A tryptophan in a loop of the target, a polyketide cyclase from Pseudomonadota, marks a site that combines aromatic side chains with several acidic ones. A 66-residue minibinder is modelled against it. All structures and binding effects described here come from computation, not from laboratory measurement.

Target sequence: MERFALARVALTAQTLQSRLGIAVLADCCASIDRVLWHDGAEGEIYCLWGQFLVRRACLRGGVRFALPECPNALAWTLTETADGGAVMIHCTIARVDPEPEFVESIETFVEDWRIGLERCFG

Starting binder sequence: SFFARMIKMSKKSKKRLQALLKELKGSGASAEEIAETEADLRFASVMIEAQKHFKKKREAEEAENQ

Here is the predicted structure of the unmutated complex.
């Protein structure tokens, strides 16, 4: 299952990779309440689904975050767009038929990222 | 409110998982299937508590902005 959104902010892959570290997750997404600790590539957050390890990696076009201990294998990417006028938010889980309330939580998470990126960088 | 509805739906899903777990244990299901259902039940419980936290946080932010 996956969801997409576009944040109307002009950010490059390099800016995403330099500015969107684990330390700023709670500032950029209302569904992330706080960052408990971080060391660049890993950290721990309290979010909409509870407390989880988070892993960060750079990828072509931006950054990827994943919750390796999540039974749904939740992950999201923030990537530049071809015209440079927006950031693509892409969230995935490794379940074919998730519960409806979990689907709604993913939609809330993606929307909170859209709003948060536009607030923080717009 | 959104979080109140999500909490209600999550509690229904938790009850469904509790009933399923009881059925699996009573029917002699595999240890792996039981363990997967137990993990899903723990996730649902933790998610409900997180949703309650976020509900309180959003309500406090709304009151502050009045």

Binder helix 2 covers that tryptophan, W49, while helix 1 runs along target residues E99 to T108. Every edit is to the binder, and each trial is built on and compared with the baseline, the best design so far.

Trial 1, D40→E/K57→R, changes two helix 2 residues that form salt bridges with target R95 and D33, respectively. When it is applied, predicted contact with the target weakens greatly. No reliable pose emerges. Both charges are preserved, so side-chain geometry may matter at one or both positions.

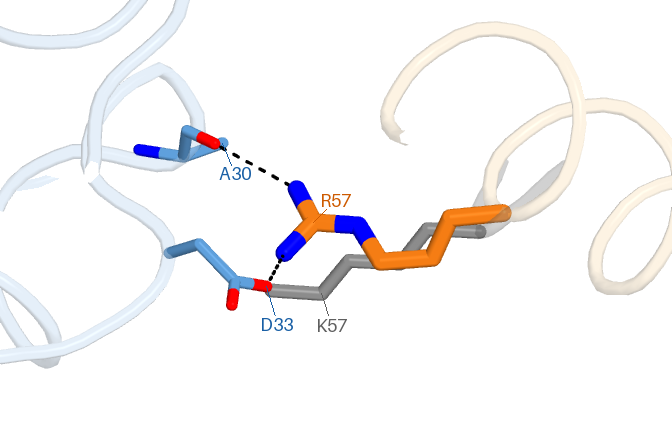
K57→R near target A30 and D33, with the old side chain gray, the new one orange and target residues blue. Throughout, dashed lines are the polar contacts of just the one model drawn; the description keeps to bonds found in a majority of the models.

Trial 2, Q51→L, replaces a helix 2 glutamine that grazes target L48. The variant is predicted to bind far less tightly than the baseline. It cannot be placed with confidence, and the glutamine's marginal contact does not explain the loss.

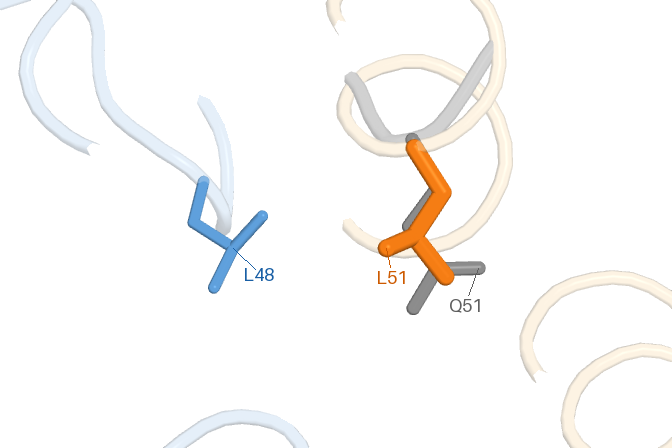
Q51→L near target L48, with the variant laid onto the earlier design's pose.

Trial 3, M9→R, alters a helix 1 methionine resting against target P100 and E101. The edit is computed to be strongly unfavorable for binding. The pose becomes uncertain; despite the nearby acids, a charged group may be a poor substitute for nonpolar packing.

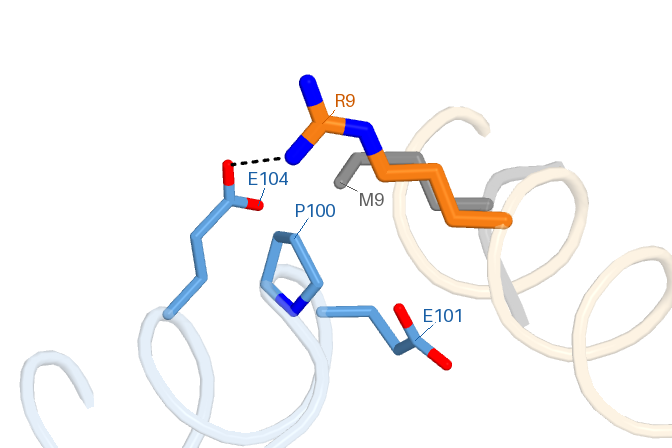
M9→R near target P100, E101 and E104.

Trial 4, S10→A/A50→G, changes a helix 1 serine that brushes target E101 and a helix 2 alanine seated against target Y46 and W49. With these edits, predicted binding drops sharply. No dependable pose results, and this trial cannot separate the two effects.

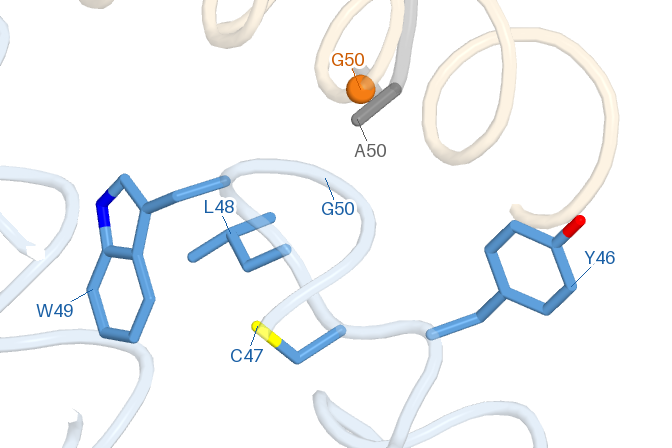
A50→G near target Y46, L48 and W49.

Trial 5, F2→R, replaces a phenylalanine early in helix 1 that leans on target T108. Modelling places the variant above the baseline, and the edit is carried forward. The arginine packs against target E104 and T108, with a salt bridge to the first and a hydrogen bond to the second. This polar patch probably suits it better than an aromatic ring.

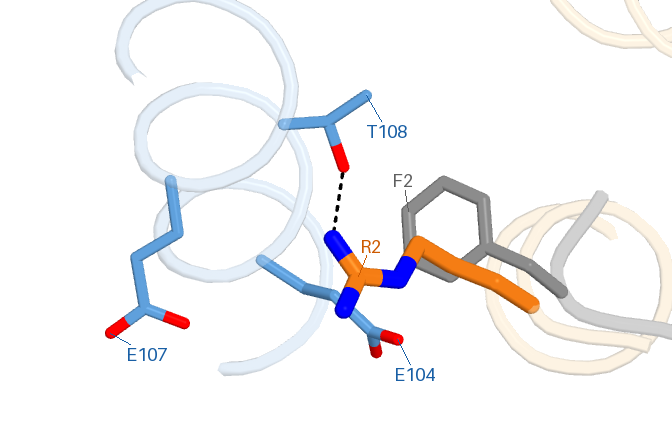
F2→R near target E104, E107 and T108.

Trial 6, R2→E/F43→W, changes that arginine and a helix 2 phenylalanine nestled among target W49, F52, P71 and F102. The pair is expected to weaken binding greatly. The glutamate keeps target T108 but loses E104, the tryptophan retains only F52 and P71, and binder A50 parts from target W49. Charge repulsion, an oversized ring or both could be responsible.

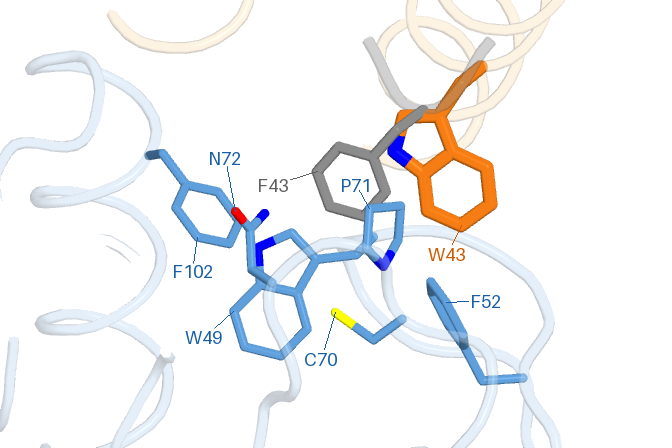
F43→W near target W49, F52, P71 and F102.

Trial 7, R5→V/F43→Y, edits the same phenylalanine and a helix 1 arginine paired with target E104. When both are applied, modelled binding weakens severely. The valine has no stable contact, the tyrosine keeps only target P71, and binder D40 loses its bridge to target R95. A hydroxyl may fit the nonpolar cluster poorly, although neither edit is isolated.

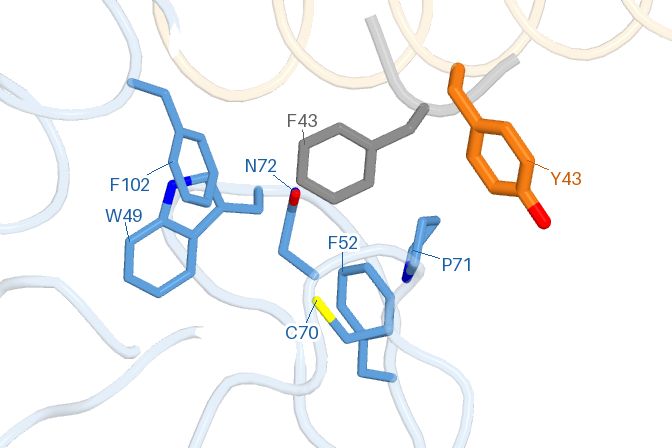
F43→Y near target W49, F52, P71 and F102.

Trial 8, A50→G alone, removes the methyl group lying against target W49. This variant is expected to bind far less tightly than the baseline. It has no reliable pose, plausibly because glycine both sacrifices packing and destabilizes helices. This edit could by itself account for trial 4.

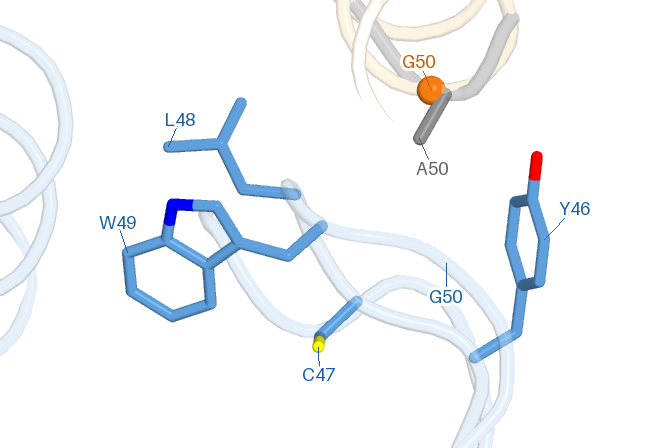
A50→G beside target residues Y46 through G50.

Trial 9, Q51→N/H53→Y, changes the glutamine lightly touching target L48 and S105, and a helix 2 histidine that hydrogen-bonds to target D33 and lies against D33 and Y46. The combination is predicted to be highly unfavorable. The asparagine only skims L48, while the tyrosine keeps the histidine's contacts and adds a hydrogen bond to target R34. Helix 1 contacts rearrange, and binder F43 loses target F52 and P71, suggesting a shift that costs more than the new bond returns.

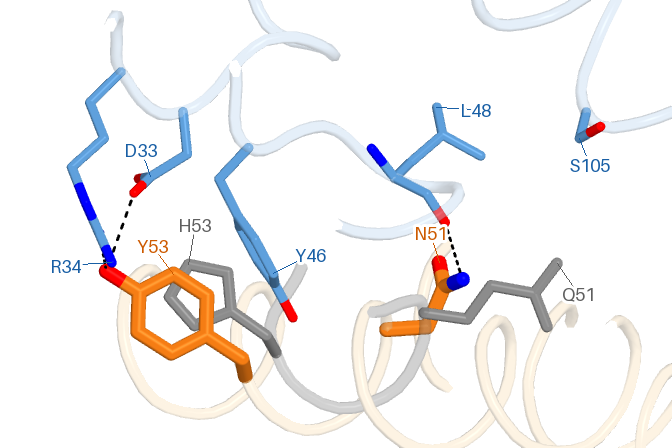
Q51→N/H53→Y near target D33, R34, Y46 and L48.

Trial 10, F54→M, replaces a helix 2 ring spanning target S31 to D33 and Y46 to L48. If it is applied, computed binding falls steeply. Methionine misses I32 and Y46, so a broad, rigid ring seems to fill this surface better. Elsewhere, binder M6 gains target T108, and binder R2 trades packing on target E104 for a bridge to D112.

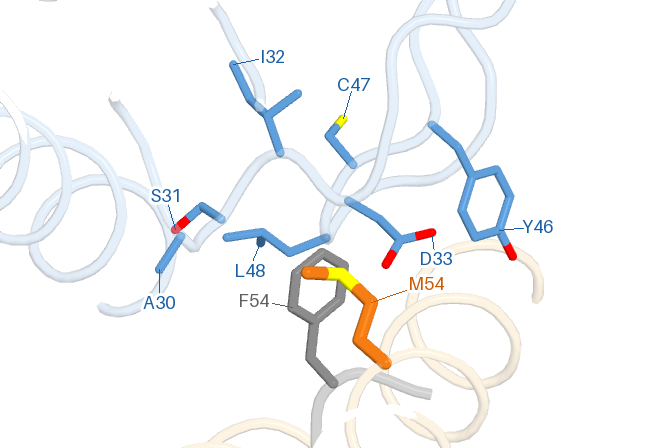
F54→M near target S31, I32, D33, Y46 and L48.

Trial 11, R58→F, changes a helix 2 arginine that forms a salt bridge with target D112. Prediction places the variant far below the baseline. The phenylalanine merely grazes target A30. Binder R2 picks up D112 and stops packing against E104, which apparently does not make up for the lost bridge on helix 2.

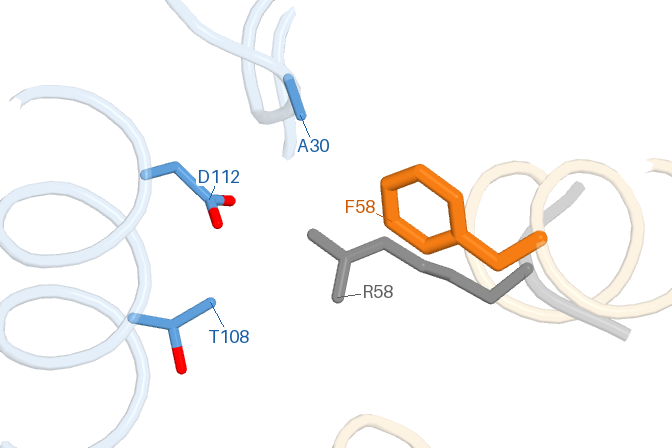
R58→F near target A30, T108 and D112.

Trial 12, K57→A, edits the lysine paired with target D33. It is expected to weaken binding substantially. The model finds no trustworthy pose. Alanine cannot form the salt bridge, which probably helps to position this end of helix 2.

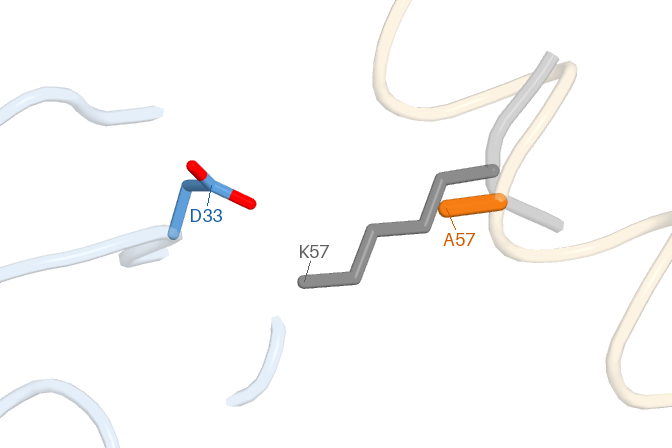
K57→A near target D33.

Trial 13, S13→T, alters a helix 1 serine hydrogen-bonded to target E101. When it is applied, predicted binding strengthens, and the variant becomes the baseline. Threonine keeps the bond and packs against target E99, while binder M47 gains contact with E101. The extra methyl group likely adds packing without displacing the hydroxyl.

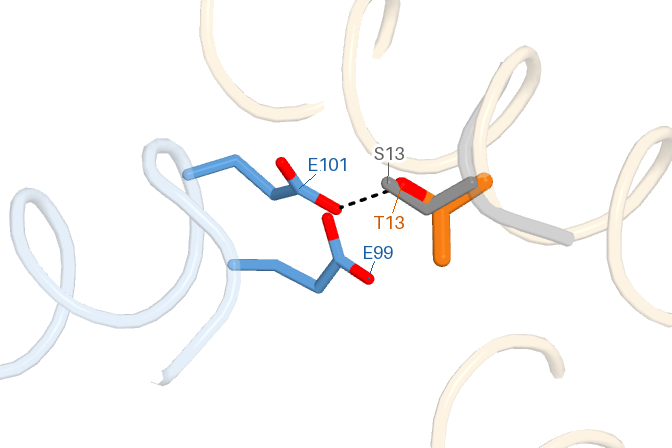
S13→T near target E99 and E101.

Trial 14, M6→L, replaces a helix 1 methionine lying on target E104 and S105. The variant is modelled to bind much less tightly than the baseline. Leucine contacts target E101 and E104 instead, and its branched shape may sit awkwardly against the target helix.

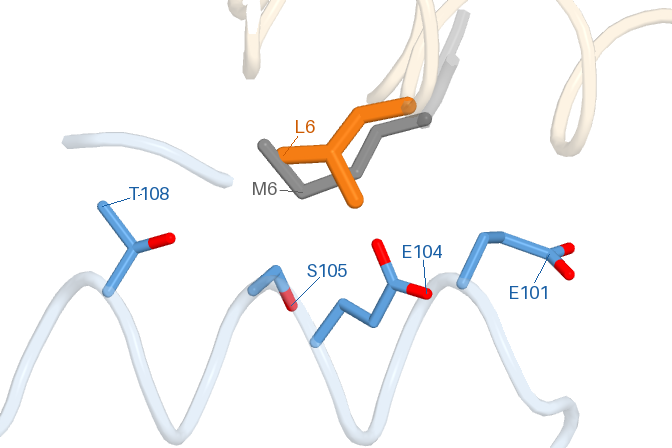
M6→L near target E101, E104 and S105.

Trial 15, S10→A/V46→S, changes the serine that brushes target E101 and a helix 2 valine in faint contact with target W49 and G50. The pair is predicted to be favorable for binding, and both edits join the baseline. The alanine packs against E101, and the new serine hydrogen-bonds to the W49 backbone. Binder M6 also reaches E101, and binder Q51 settles against target L48, hydrogen-bonding to its backbone. Smaller side chains may allow closer seating, but neither edit can be credited alone.

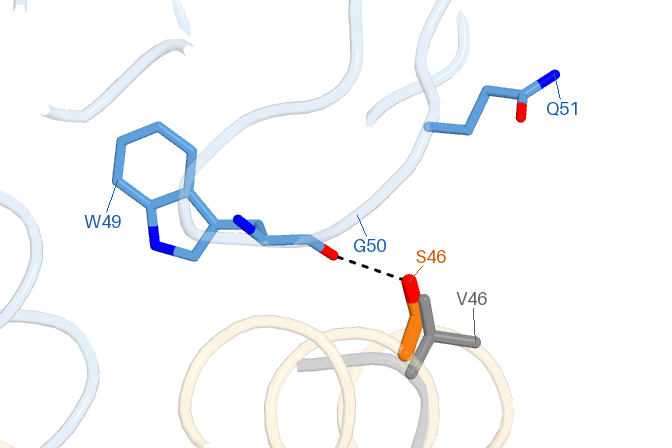
V46→S near target W49, G50 and Q51.

Trial 16, M6→A, shortens the methionine now touching target E101, E104 and S105. With this edit, predicted binding stays about flat, and the baseline is retained. Alanine scarcely reaches E101, and binder F3 loses its packing with target L48. Methionine's contacts thus appear dispensable, and leucine's earlier penalty may reflect its shape, though the baseline then was different.

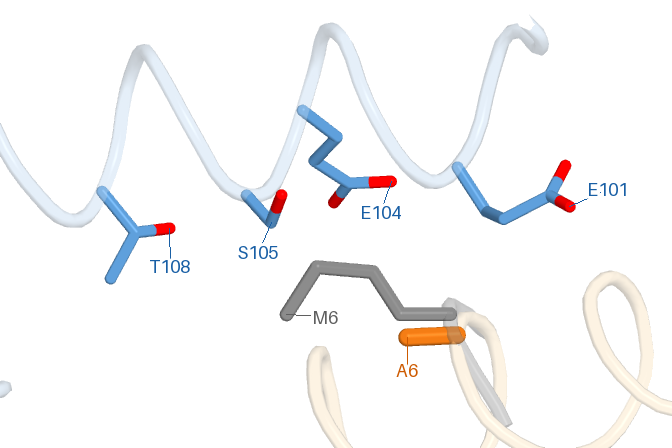
M6→A near target E101, E104 and S105.

Trial 17, F3→Y/R5→M, changes a helix 1 phenylalanine resting on target L48 and the arginine bridged to target E104. Modelling places the variant roughly level with the baseline, which stands. The tyrosine only brushes target L48 and T108, and the methionine makes no lasting contact. Both original interactions therefore seem peripheral, which points tentatively to F43→Y as the main liability in trial 7.

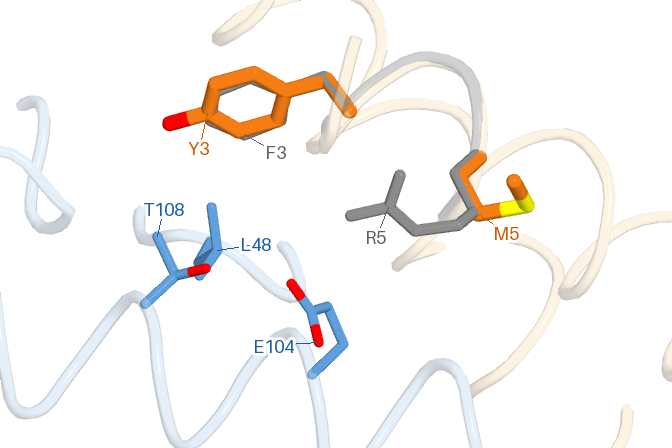
F3→Y/R5→M near target L48, E104 and T108.

The best design overall carries F2→R/S10→A/S13→T/V46→S. Its interface is modelled with confidence, and it is predicted to bind far better than the starting design.

Final binder sequence: SRFARMIKMAKKTKKRLQALLKELKGSGASAEEIAETEADLRFASSMIEAQKHFKKKREAEEAENQ

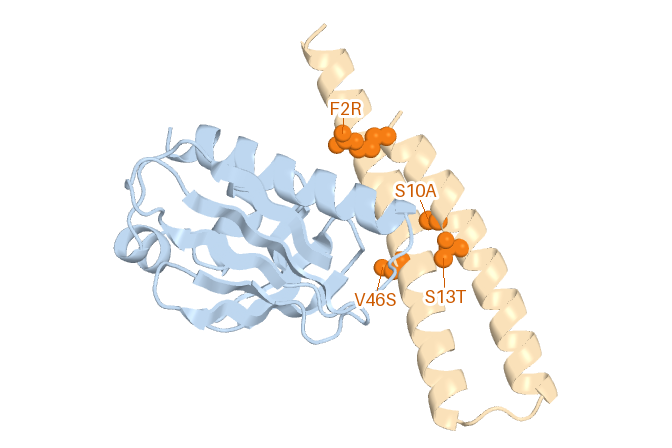
The final complex, with the target pale blue, the binder pale orange and side chains that differ from the start as orange spheres.

The predictions favor a closely fitted nonpolar face on binder helix 2: phenylalanine at 43 among target W49, F52, P71 and F102, alanine at 50 against target W49, and phenylalanine at 54 over target I32 and L48. Binder M47 shares this face but is untested. Around it, they favor binder K57 and R58 opposite target D33 and D112. Binder D40 and H53 meet target R95 and D33, though each is edited only in combination. Serine at 46 and glutamine at 51 supply hydrogen bonds to the target loop's backbone.

On binder helix 1, the predictions favor arginine at 2, methionine at 9, threonine at 13 and, together with serine at 46, alanine at 10. Positions 3 and 5 appear more forgiving, and position 6 accepts alanine, although leucine fares poorly. They argue against enlarging the ring at 43, glycine at 50, leucine at 51, methionine at 54, arginine at 9, and removing the positive charge at 57 or 58.